Side-chain edits in a minibinder against a C2 domain protein

The target is a C2 domain-containing protein from Musaceae.

Target sequence: MERTATTVEITIISAEELRHGRRPLDKGAFVAVRSGSDTHSQVATGVDRDGGGYPCWNEKLTMTLPPSARSMSVGVYCRSKMGAGAARAVAAAEVPVSDFLWLEDYLHLLSYKLRDSNGVGNGIINFSVRVIGGEGKRGACLCV

Starting binder sequence: DKQRLKFAAIKDLGNGKISVIVIYEDKDGNEYELTFEAPPDLLEEIVQLGASSGGKNKRDLVDNFLKKKGVDFELKVKKLN

A model of the two together, with the target as the first chain:
Amino acid sequence: MERTATTVEITIISAEELRHGRRPLDKGAFVAVRSGSDTHSQVATGVDRDGGGYPCWNEKLTMTLPPSARSMSVGVYCRSKMGAGAARAVAAAEVPVSDFLWLEDYLHLLSYKLRDSNGVGNGIINFSVRVIGGEGKRGACLCV
Amino acid sequence: DKQRLKFAAIKDLGNGKISVIVIYEDKDGNEYELTFEAPPDLLEEIVQLGASSGGKNKRDLVDNFLKKKGVDFELKVKKLN
């Protein structure tokens, strides 16, 4: 039967070993999380300008996962060299929602390999997820 | 090629302790669930007991860590597959 929408609290903690070619990343990095192609569900951190290939955010994000979502995309981006213009994708992980939806009362601590657009590994992302708006029963929704 | 490297789940018990679940895979592909209680101030170090331990038994690593910290605990182990 249909799963109800789930609100999660995602804390983007840090990334490790982010690279630009063979060198450590030297630009400011931020993380964006999406639960599909709908940009209205995208949430993002601020930019870490100090960490290079090892940025640290410790930034809490809140998003609602639609019932149909099977995964969320966690992407690392950087600003262009001149400090202007669009952000560039560095690497991403596809995170199955089953990795954090099965224990409702728990804080899940997760780490994933990141991969670039060619599927080549680039870095590790560390974050936590907690369900904060889980629905009990549909008919028992207190929004009545 | 599996992207998930580490998994831990933590619940605040509300009595000055946390309940911790760690899932790890041994060299033969057996998946285990370790469950224990710990003081919350150990959270960061517990997370740092990483999943990719080349050849160390994760049960023994957790047990030795908790003993070193003087934590009174019961480590429960359950095979998942």

All structures and changes in binding here are computed predictions, not measurements.

Round 1 puts phenylalanine in place of Lys6, which sits on the binder's first strand, touching the target's Ser111 and sharing a backbone hydrogen bond with it. The design ranks higher and becomes the running best. Phe6 keeps those contacts and also reaches the target's Leu109, a greasy neighbor that probably suits a ring better than a charged side chain.

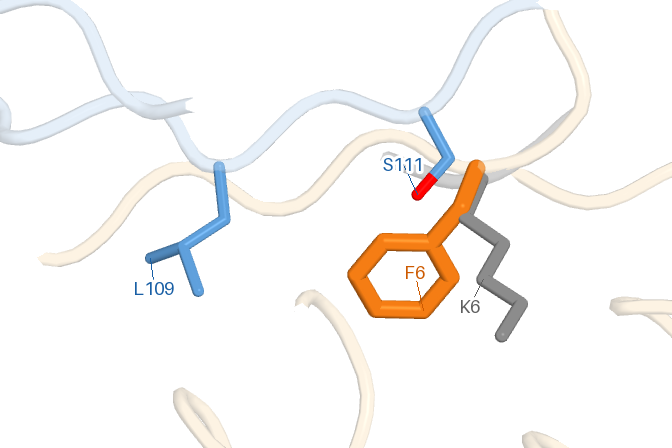
Phenylalanine (orange) in place of Lys6 (gray), with the target's Leu109 and Ser111 in blue. Throughout, dashed lines are the polar contacts of just the one model drawn; a bond that most other predictions lack is treated as absent in the text.

Round 2 tries arginine in place of that same Phe6, which lies against the target's Leu109 and Ser111. The edit is predicted to be harmful, so phenylalanine stays. Arginine holds on to Ser111 but, like lysine, misses Leu109, which supports the idea that nonpolar contact matters here.

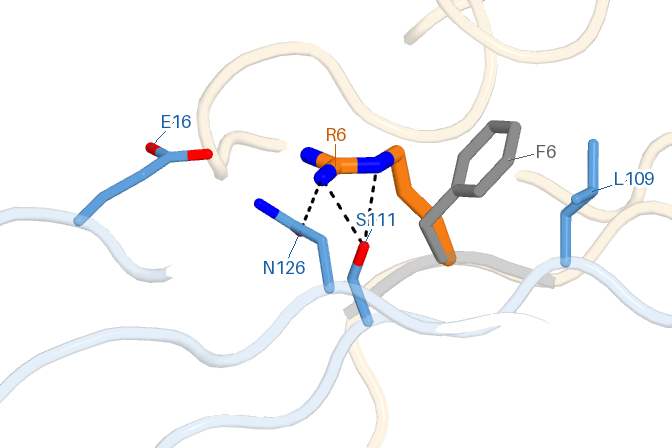
Arginine in place of Phe6, near the target's Glu16, Leu109, Ser111 and Asn126.

Round 3 moves to the binder's first helix, with leucine in place of Ala51, which only grazes the target's Ile13, Ser14 and Asn126. The edit is predicted to be neutral and is not kept. Leucine meets the target's Leu109, Asn126 and Leu142, but the added contact brings no evident benefit.

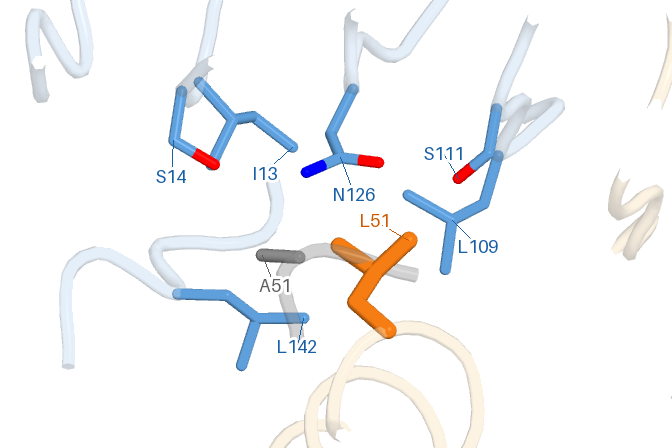
Leucine in place of Ala51, with target residues including Ile13, Leu109, Asn126 and Leu142.

Round 4 tests tyrosine in place of Arg4, a binder loop residue that rests on the target's Tyr112 and forms a salt bridge with its Asp99. This variant is inferior by the score. Tyrosine touches both residues but cannot pair charges with Asp99, a likely cause of the drop. The binder's nearby Asp1 and Gln3 lose contacts too.

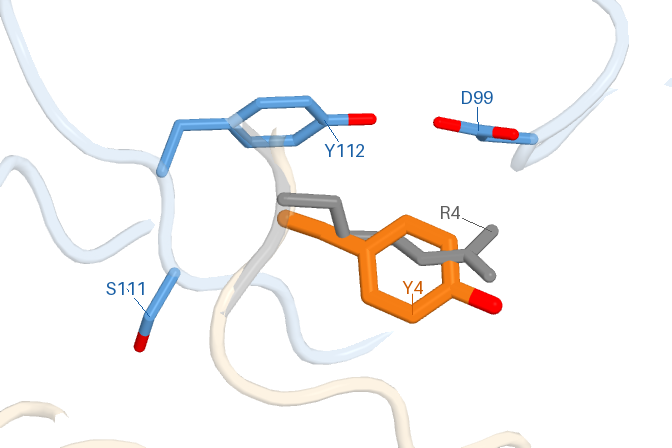
Tyrosine in place of Arg4, beside the target's Asp99, Ser111 and Tyr112.

Round 5 puts lysine in place of Phe7, a first-strand residue lying against the target's Asp99, His108 and Leu110. The edit is predicted to be beneficial and joins Phe6 in the running best. Lysine forms a salt bridge with Asp99 and touches the target's Trp102 and Leu110, while the binder's Ala9 and Ile23 also meet Trp102. Giving the acidic side chain another positive partner plausibly explains the gain.

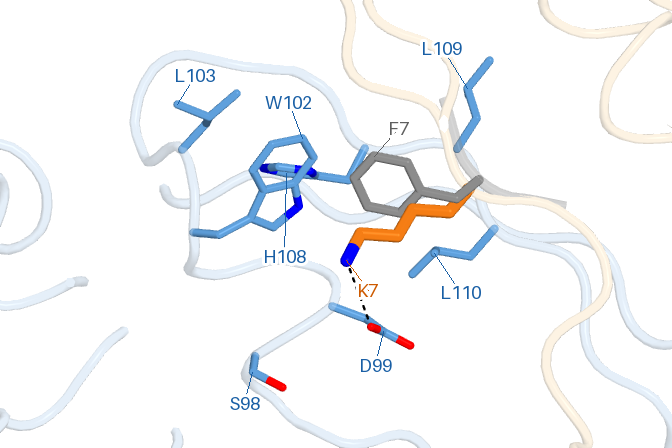
Lysine in place of Phe7, with target residues including Asp99, Trp102, His108 and Leu110.

Round 6 brings leucine in place of Gly50, a binder helix residue whose backbone makes a hydrogen bond to the target's Ser111. The design ranks far higher, and Leu50 is carried forward with Phe6 and Lys7. The hydrogen bond goes, and leucine settles against the target's Leu109, which the binder's Ile10 no longer touches. Hydrophobic contact may be responsible, along with leucine's much greater tendency to form a helix.

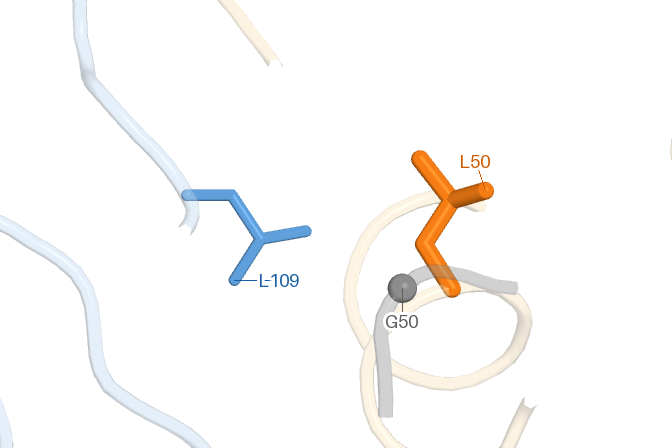
Leucine in place of Gly50, next to the target's Leu109.

Round 7 tries tryptophan in place of Gln3. This binder loop residue makes hydrogen bonds to the target's backbone at Ala92, Glu94 and Lys113, and touches its Ala93 and Arg115. The edit is predicted to be strongly deleterious. Tryptophan retains only the Arg115 contact and a backbone-to-backbone bond with Lys113, and the binder's Asp1 and Lys2 lose bonds as well. The bulky ring apparently cannot replace an amide that both donates and accepts hydrogen bonds.

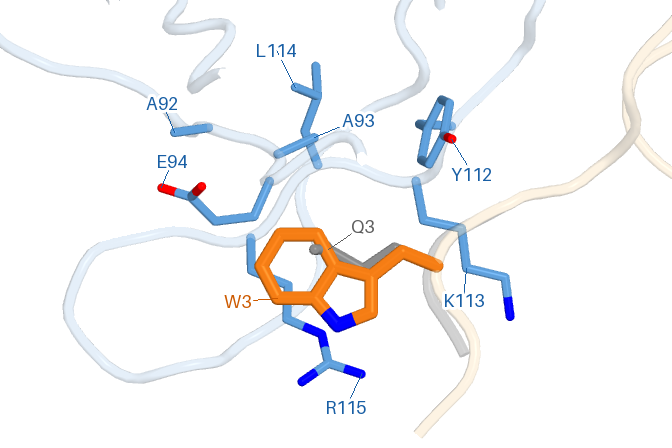
Tryptophan in place of Gln3, among the target's Ala92 to Glu94 and Tyr112 to Arg115.

Round 8 puts tyrosine in place of Gln3, again replacing the amide that bonds to the target's backbone. It ranks lower than the running best. Tyrosine lies against the target's Ala93, Tyr112 and Arg115, but glutamine's side-chain hydrogen bonds are gone. Aromatic contact seems a poor exchange for them.

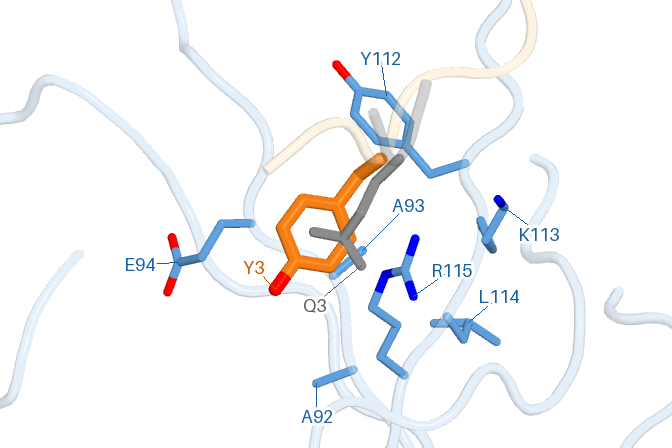
Tyrosine in place of Gln3, among the target's Ala92 to Glu94 and Tyr112 to Arg115.

Round 9 tests proline in place of Ala51, which now touches the target's Ile13 and Asn126 and bonds to the latter through its backbone. The edit is predicted to be harmful. Proline touches the target's Leu109 and Asn126, without the Ile13 contact or the hydrogen bond. Its rigid ring and missing amide hydrogen may strain the binder's helix.

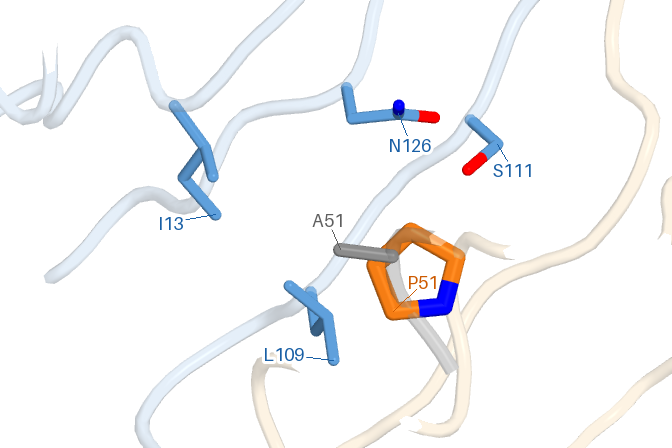
Proline in place of Ala51, near the target's Ile13, Leu109, Ser111 and Asn126.

Round 10 puts phenylalanine in place of Leu5, a first-strand residue nestled against the target's Ser111, Lys113 and Ile124. By the score, the result is far inferior. The ring keeps the Ser111 and Lys113 contacts but loses Ile124, and the binder's Lys2 loses its bond to Lys113. This spot probably fits a branched side chain better than a broad, flat one.

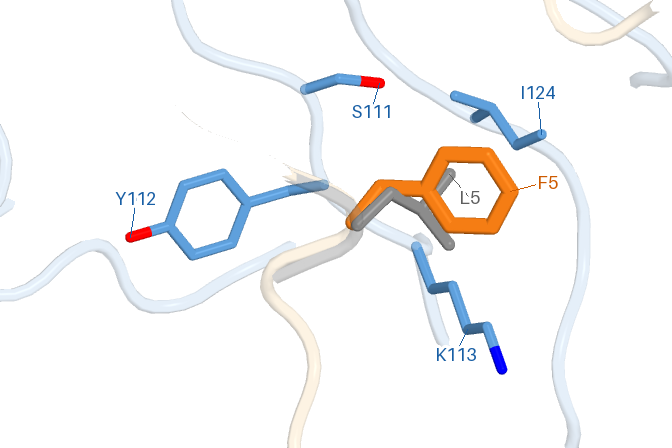
Phenylalanine in place of Leu5, with the target's Ser111, Tyr112, Lys113 and Ile124.

Round 11 tries histidine in place of Arg4, which still pairs with the target's Asp99 and leans on its Tyr112. The variant ranks far lower. Histidine reaches only Tyr112, and the binder's Asp1, Lys2 and Gln3 lose hydrogen bonds. As with tyrosine, the likely problem is the absence of a long, positively charged partner for Asp99.

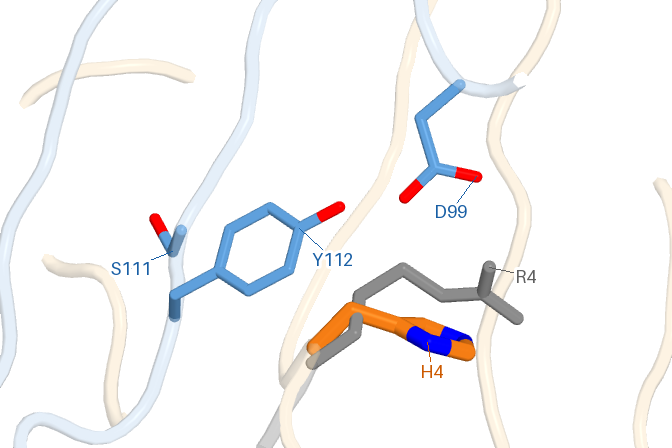
Histidine in place of Arg4, beside the target's Asp99, Ser111 and Tyr112.

Round 12 brings valine in place of Ala51, the helix residue against the target's Ile13 and Asn126. The edit is predicted to be harmless but no improvement, so alanine stays. Valine touches the target's Leu109 and Asn126 and gives up the hydrogen bond, just as proline does. That suggests proline's penalty comes from its backbone rather than from lost contacts.

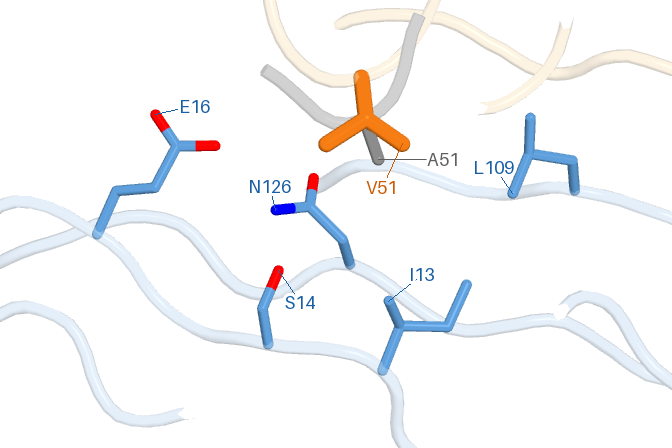
Valine in place of Ala51, with target residues including Ile13, Leu109 and Asn126.

Round 13 puts leucine in place of Lys7, which touches the target's Trp102 and forms a salt bridge with its Asp99. This edit is predicted to be very harmful. Leucine contacts the target's Trp102, His108 and Leu110 but leaves Asp99. Since phenylalanine also trails lysine, charge appears to be worth more here than nonpolar contact.

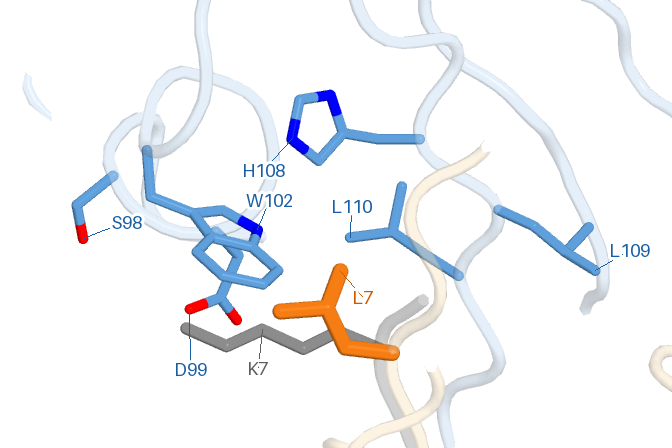
Leucine in place of Lys7, with target residues including Asp99, Trp102, His108 and Leu110.

Round 14 returns to leucine in place of Ala51, which now sits beside the binder's Leu50 and contacts the target's Ile13 and Asn126. The design ranks about level with the running best, which is unchanged. Leucine touches both residues and adds the target's Leu109, though the hydrogen bond disappears. The position seems to tolerate bulk without rewarding it.

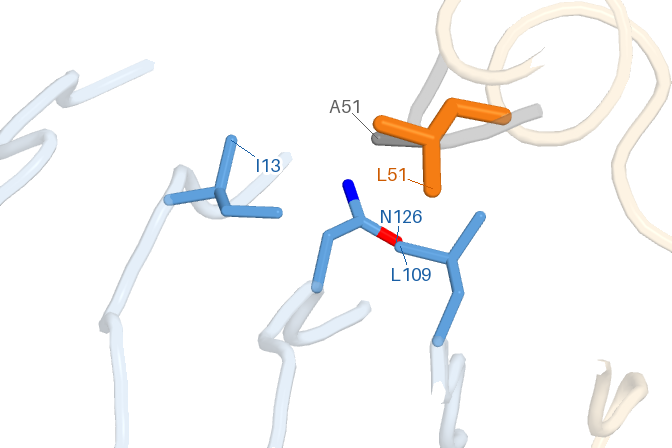
Leucine in place of Ala51, near the target's Ile13, Leu109 and Asn126.

Round 15 tests glutamate in place of Ser52, a binder helix residue that just brushes the target's Glu16. The edit is predicted to be deleterious. Glutamate makes equally little contact with Glu16, and the binder's Ala51 loses touch with the target's Ile13. Repulsion between the two acids is possible, but the contacts do not settle the cause.

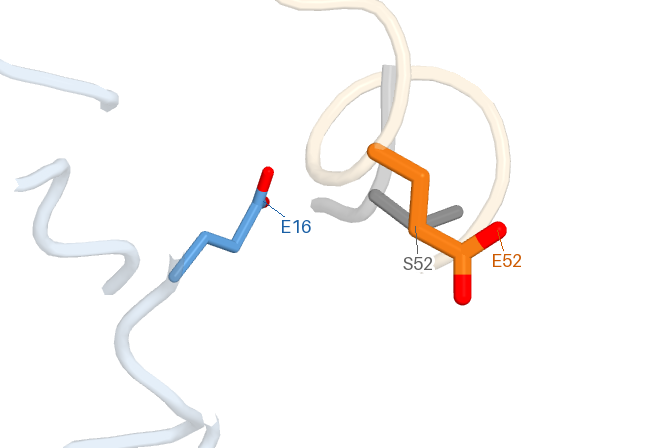
Glutamate in place of Ser52, near the target's Glu16.

Round 16 puts valine in place of Asp1, which forms salt bridges with the target's Lys113 and Arg115 and a backbone hydrogen bond to Arg115. The edit is predicted to be neutral and is not adopted. Valine merely skims Arg115, and the binder's Lys2 loses its bond to Lys113. Such interactions may count for little at a chain end, which is often mobile and exposed to water.

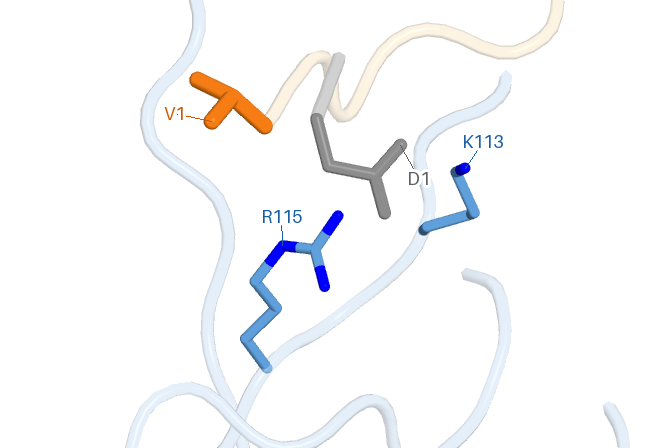
Valine in place of Asp1, with the target's Lys113 and Arg115.

The best design overall comes from round 6, with phenylalanine in place of Lys6, lysine in place of Phe7 and leucine in place of Gly50. It ranks far higher than the start, and its interface is predicted with confidence.

Final binder sequence: DKQRLFKAAIKDLGNGKISVIVIYEDKDGNEYELTFEAPPDLLEEIVQLLASSGGKNKRDLVDNFLKKKGVDFELKVKKLN

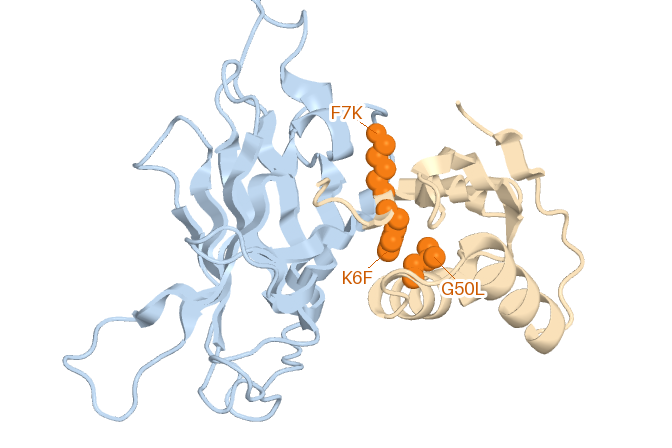
The whole final complex, with the target in pale blue, the binder in pale orange and the side chains of its Phe6, Lys7 and Leu50 as orange spheres.

Against this target, the predictions favor a binder that pairs strand to strand, with the backbones of its Gln3, Leu5, Phe6, Ala8 and Ile10 bonding along the target's Leu107 to Lys113. On that frame, they favor glutamine at binder position 3 for hydrogen bonds to the target's backbone, and leucine at position 5 to fit against the target's Ile124. Long, positive side chains do best at positions 4 and 7, facing the target's Asp99. Hydrophobic ones do best around the target's Leu109, with phenylalanine at position 6 and especially leucine at position 50.

The predictions disfavor aromatic rings at binder positions 3 and 5, loss of the charge at 4 or 7, a positive charge at 6, glycine at 50, proline at 51 and glutamate at 52. There is more freedom at position 1, where aspartate and valine rank alike, and at position 51, where alanine, valine and leucine serve about equally well.